# Design review: a minibinder for the chloroplast ATP synthase epsilon chain

Target, chloroplastic ATP synthase epsilon chain: MVMDIRVLTPDRVICSTTADEVILPGLTGQVGVLDGHATLITALDTGLLRIKLADKWTPIILCGGLAEIDRNRVTVLVNDVEELVAVELSEATKELEKATSAIENAETSKARLDASVELKKATARLEGINYLS

Starting binder: MEILHKMKFKVRDENGELVAELEVRIYEKDGKYYLEREGPLDLNDKDEPPRRPIELDENQLELYIGKLQ

All structures and binding effects here are model predictions, with nothing measured in the laboratory.

## Round 1: K10R and R51M

K10R with R51M was predicted to be neutral, so the starting design remained the reference, the best design so far. Binder position 10 bonded to target P10 through the backbone, which arginine did just as lysine had. M51 added packing against target I41 and L66, without evident benefit.

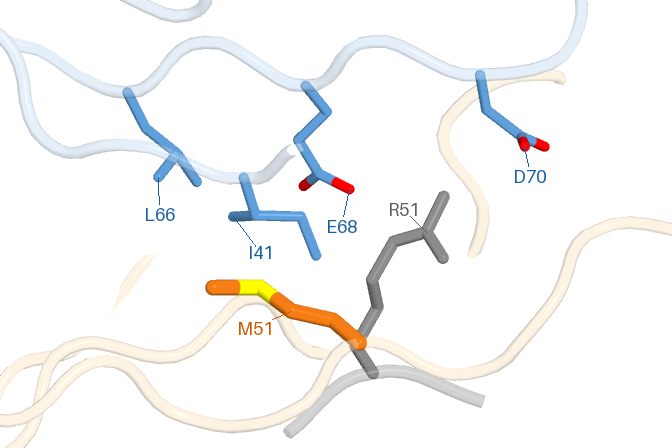
R51M near target I41, L66, E68 and D70, with the old side chain gray, the new one orange and target residues blue. Throughout, dashed lines are the polar contacts of just the one model drawn; the description keeps to bonds found in a majority of the models.

## Round 2: D42P and D47Y

With the loop edits D42P and D47Y, predicted affinity decreased, and neither was kept. Y47 lay against target D70 and R71, but proline gave up the salt bridge to target R73. Binder L41 also lost its backbone hydrogen bond to target R6, and binder V11 left target R12 and V13. Proline may have constrained the loop, though its effect was not isolated.

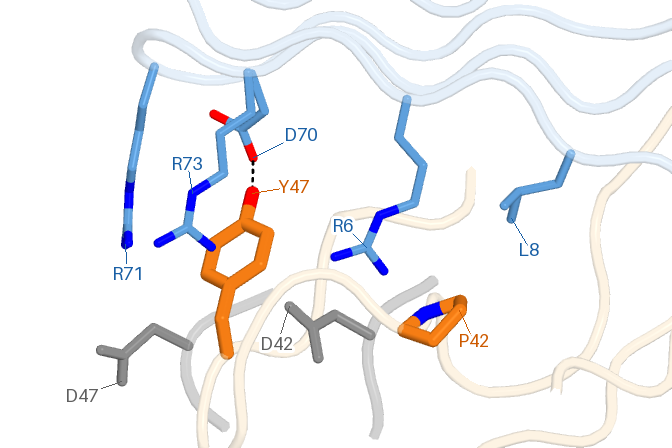
D47Y and D42P with target R6, D70, R71 and R73.

## Round 3: F9V and D45W

F9V with D45W was computed to be unfavorable and was dropped. On the binder's first strand, F9 had covered target L8, T9, P10, L77 and V78, whereas the smaller valine reached only P10. In the loop, W45 replaced salt bridges to target R71 and R73 with packing on R73. Either loss could explain the result.

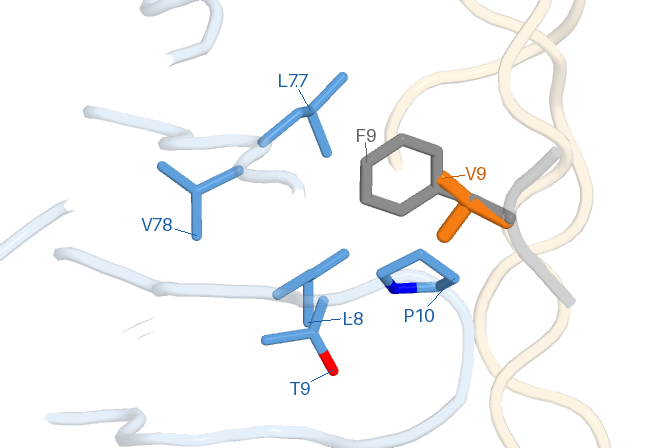
F9V with target L8, T9, P10, L77 and V78.

## Round 4: D47Q and E62I

D47Q and E62I left predicted affinity about the same, and the reference stood. Binder position 47 stayed at the fringe of target R71. The helix residue I62 made firmer contact with target L113 than glutamate had, for no net gain.

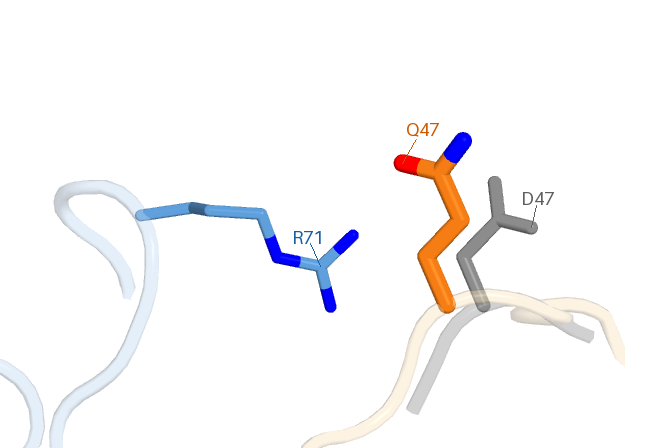
D47Q beside target R71.

## Round 5: D42I and P53R

D42I with P53R was predicted to be beneficial and became the reference. I42 traded the salt bridge to target R73 for packing against it, while position 53, on the fourth strand, had no persistent contact before or after.

Nearby, salt bridges formed from binder E48 to target R71 and from binder R52 to target E68 and D70, although binder V24, R37 and P49 lost some packing. The benefit may therefore have come from repositioned neighbors, and it cannot be assigned to either edit alone.

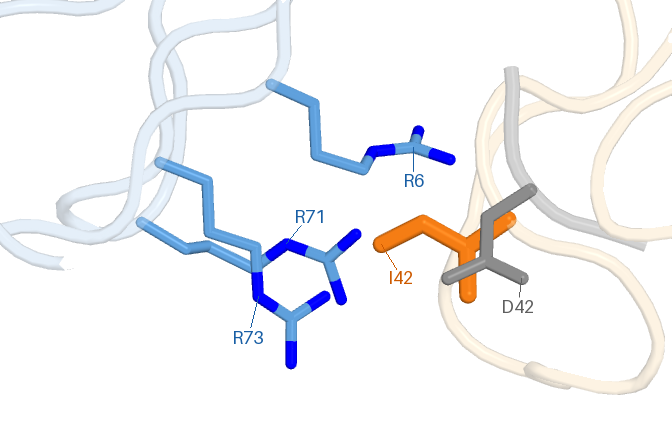
D42I with target R6, R71 and R73.

## Round 6: L41K and R52N

After L41K and R52N, the modelled interaction got weaker, and the pair was discarded. Binder L41 had rested on target E68 and T75; lysine instead brought a positive charge near target R71. The short, neutral N52 lost the salt bridges to target E68 and D70. Both edits plausibly worsened the charge match.

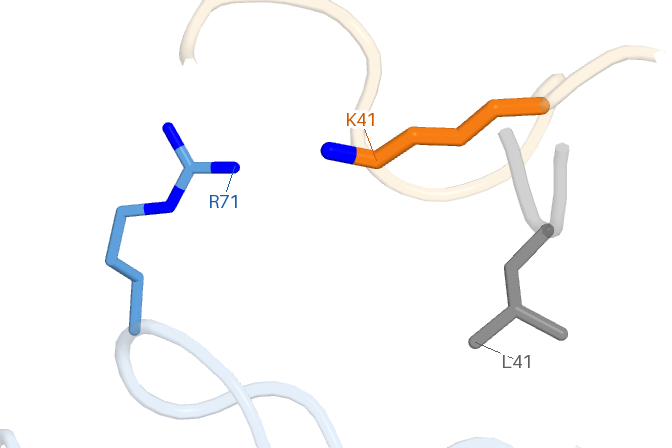
L41K near target R71, with the old binder laid onto the new pose.

## Round 7: L22V and Y64R

L22V with Y64R was computed to be neutral and was not adopted. V22 retained only a light touch on target L77. R64 merely brushed target L44, losing the tyrosine's packing on target L27, A43 and G65 and its hydrogen bond to the G65 backbone. New packing by binder F9 and L41 may have compensated.

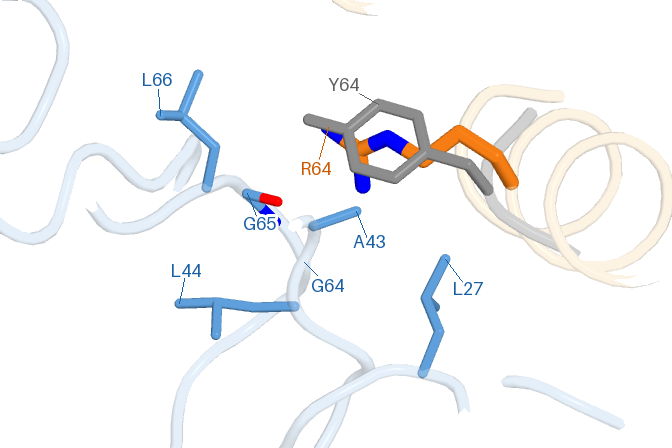
Y64R with target L27, A43, L44 and G65.

## Round 8: R37I and Q60G

R37I with Q60G was predicted to be strongly deleterious and was rejected. Binder R37 had paired with target E68, and binder Q60 had leaned on target L27. The variant could not be placed reliably, so its contacts are unknown. Losing the charge pair and putting flexible glycine in a helix are both possible causes.

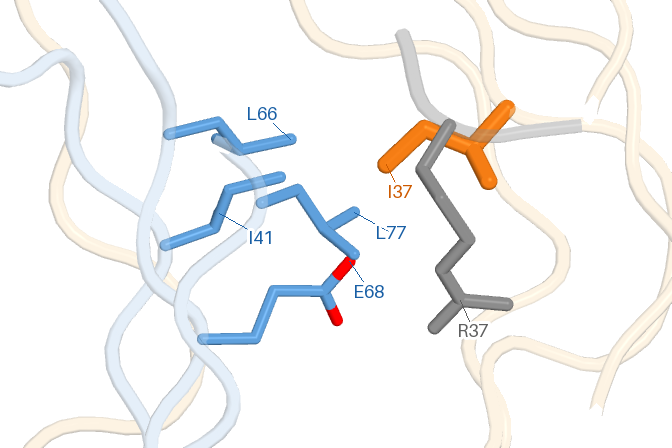
R37I near target I41, L66, E68 and L77, with the variant laid onto the earlier design's pose.

## Round 9: K10W and G66Y

K10W and G66Y made little difference to predicted affinity, and neither was retained. W10 preserved the backbone bond to target P10, again suggesting that this side chain matters little. On the helix, Y66 only grazed target K110, L113 and D114 despite its bulk.

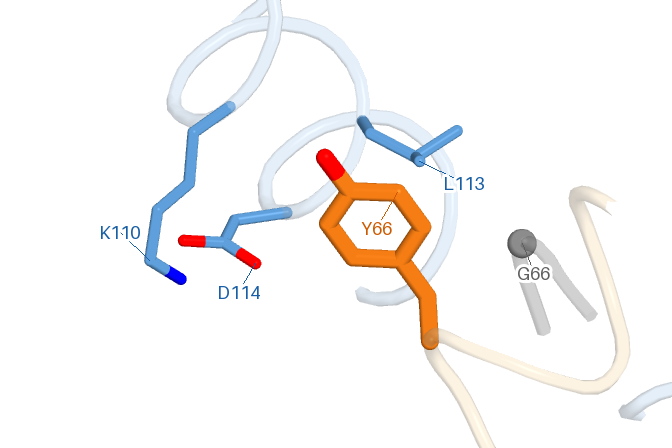
G66Y with target K110, L113 and D114.

## Round 10: F9Y and E48T

With F9Y and E48T, predicted affinity increased, and both entered the reference. Y9 kept ring contacts with target T9, P10 and L77 and added a hydrogen bond to the backbone of target V78, a good use of tyrosine's hydroxyl. T48 exchanged a salt bridge to target R71 for a hydrogen bond and removed a negative charge near target E68. Binder D47 took up a salt bridge to that same arginine. Either edit could have supplied the gain.

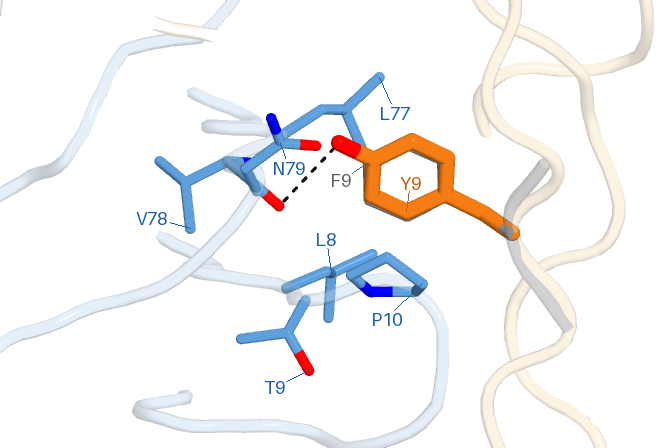
F9Y with target T9, P10, L77 and V78.

## Round 11: L22E and L41V

L22E with L41V was computed to be highly unfavorable, leaving the reference in place. E22 still lay against target L77, probably a costly place for a charge. The shorter V41 lost leucine's contacts with target R6, E68 and T75. The binder's first strand also loosened, losing its backbone bond to target P10 and its packing on target R12 and V13.

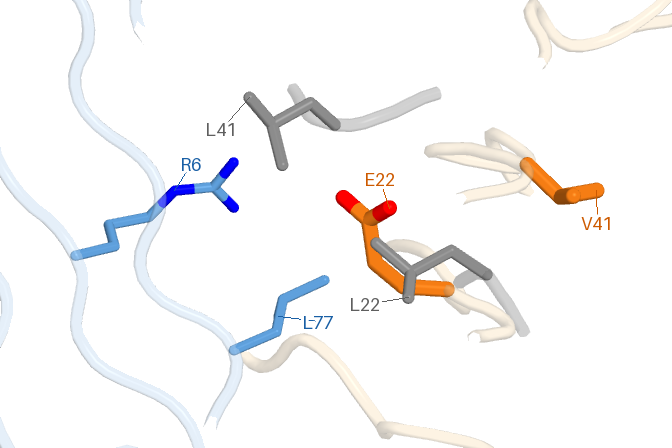
L41V and L22E with target R6 and L77, the old binder laid onto the new pose.

## Round 12: L35E and L41Q

Predicted affinity decreased sharply with L35E and L41Q, and both were dropped. No trustworthy bound arrangement emerged. In the reference, binder L35 covered target A43 and L66, and binder L41 sat on target E68 and T75. Making both leucines polar presumably removed important hydrophobic packing.

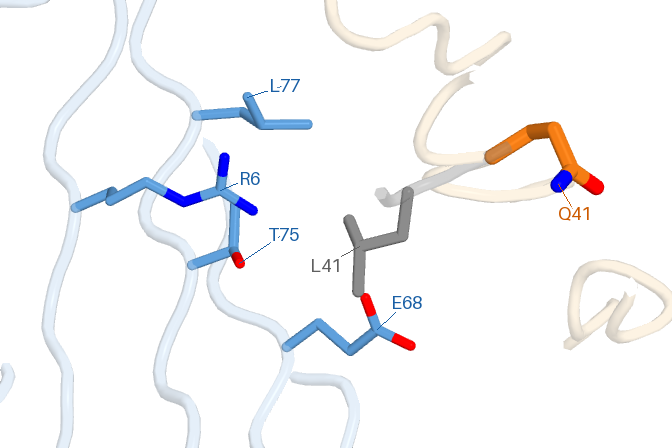
L41Q with target R6, E68, T75 and L77.

## Round 13: T48E and K67N

With T48E and K67N, the modelled interaction got stronger, giving a new reference. On the helix, N67 replaced lysine's packing on target V117 with hydrogen bonds to target D45 and T46. The restored E48 regained its salt bridge to target R71, and binder R52 again paired with target D70. Binder R12 also formed a backbone bond to target D11, while some hydrogen bonds elsewhere disappeared. The reversal hints that T48 was not essential to the gain in round 10, without proving it.

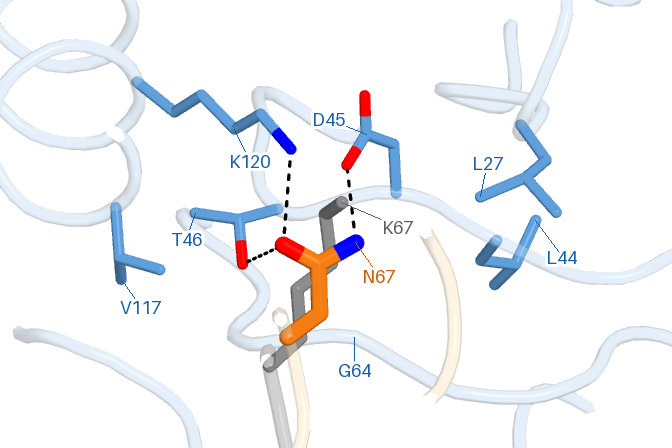
K67N with target D45, T46 and V117.

## Round 14: R12W and N67M

R12W with N67M was predicted to be neutral, so the reference held. W12 lost the backbone bond to target D11, while binder V19 gained one to target R6. M67 packed against target D45, T46 and G64, suggesting that packing can stand in for asparagine's hydrogen bonds there.

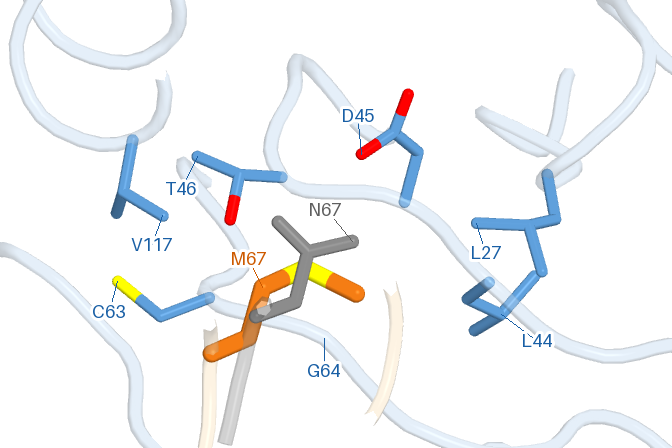
N67M with target D45, T46 and G64.

## Round 15: I42E and L68S

I42E and L68S left the modelled interaction about as strong and were not carried forward. E42 formed salt bridges to target R6 and R73, where isoleucine had by now only skimmed R6. S68 turned a faint contact with target N79 into a hydrogen bond. The cost of stripping water from these polar groups may have offset their new bonds.

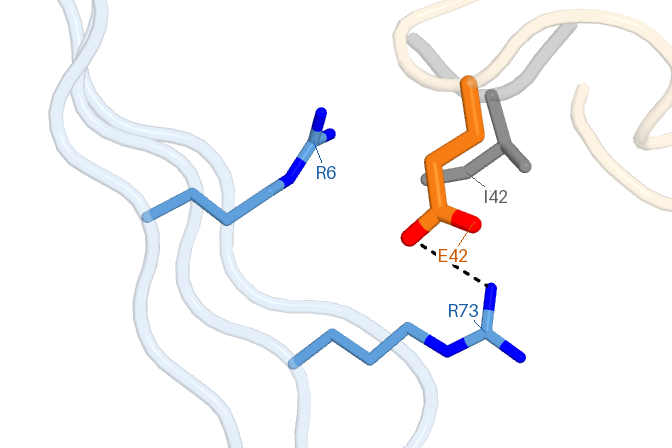
I42E with target R6 and R73.

## Round 16: L41H and L68D

L41H with L68D was computed to be strongly unfavorable and was discarded. H41 scarcely reached target E68 and no longer covered T75, while D68 found no lasting partner. The binder shifted, losing first-strand contacts with target L8, P10 and R12. Every replacement of binder L41 had accompanied a predicted loss, which suggests that leucine's size and hydrophobicity matter, although a second edit was always present.

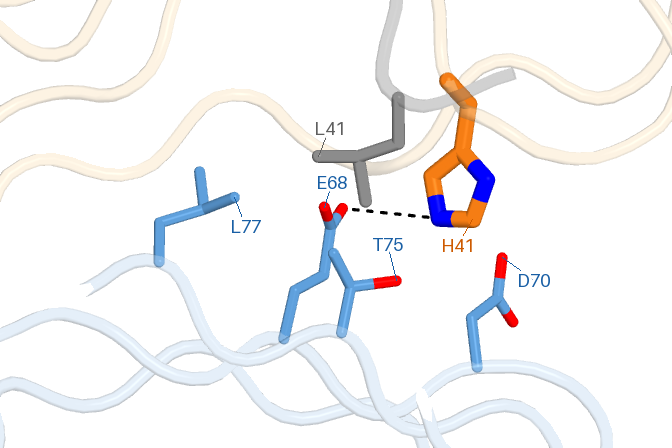
L41H with target E68, D70, T75 and L77.

## Round 17: K8H and R37L

K8H with R37L was predicted to be deleterious and was not kept. Binder position 8 remained in marginal contact with target P10. L37 settled on target L66 but lost the salt bridge to target E68, and the bridges from binder E48 to target R71 and binder R52 to target D70 also broke. Together with round 8, this points to R37 as a support for the charged part of the interface.

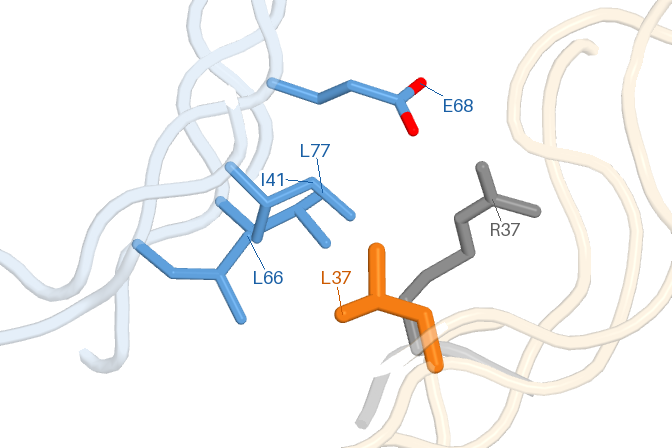
R37L with target I41, L66, E68 and L77.

## The resulting design

The best design came from round 13 and carried F9Y, D42I, P53R and K67N. It was computed to be far more favorable than the start, with a confidently predicted interface.

Final binder: MEILHKMKYKVRDENGELVAELEVRIYEKDGKYYLEREGPLILNDKDEPPRRRIELDENQLELYIGNLQ

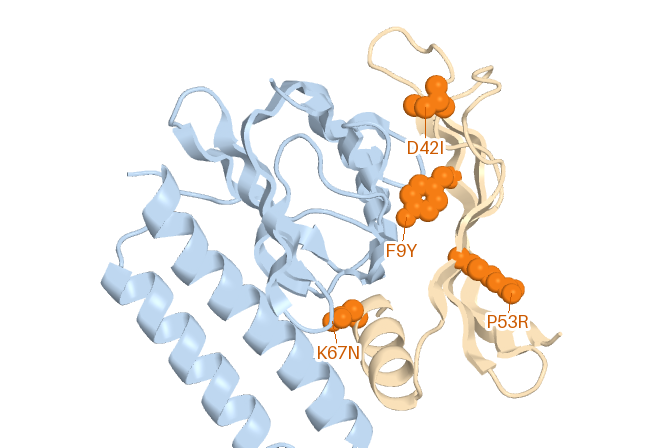
The final complex, with the target pale blue, the binder pale orange and side chains that differ from the start as orange spheres.

## What this target wants

The predictions favor a binder whose first strand bonds to the backbone of target P10 and D11, with an aromatic residue at position 9, probably best as tyrosine reaching target V78. They favor leucine at binder position 41 over target E68 and T75, and nonpolar side chains at 22 and 35 against target L77, A43 and L66. Charges are best matched: binder R37 and R52 facing target E68 and D70, and binder D45 and E48 facing target R71 and R73. Asparagine or methionine suits binder position 67, beside target D45 and T46.

The predictions disfavor replacing binder L41, shrinking position 9, placing acids at 22 or 35, and removing the arginines at 37 or 52. Binder position 10 tolerated change, and extra contacts with target L113 brought no evident gain. Because all edits came in pairs, each single-position preference remains an inference.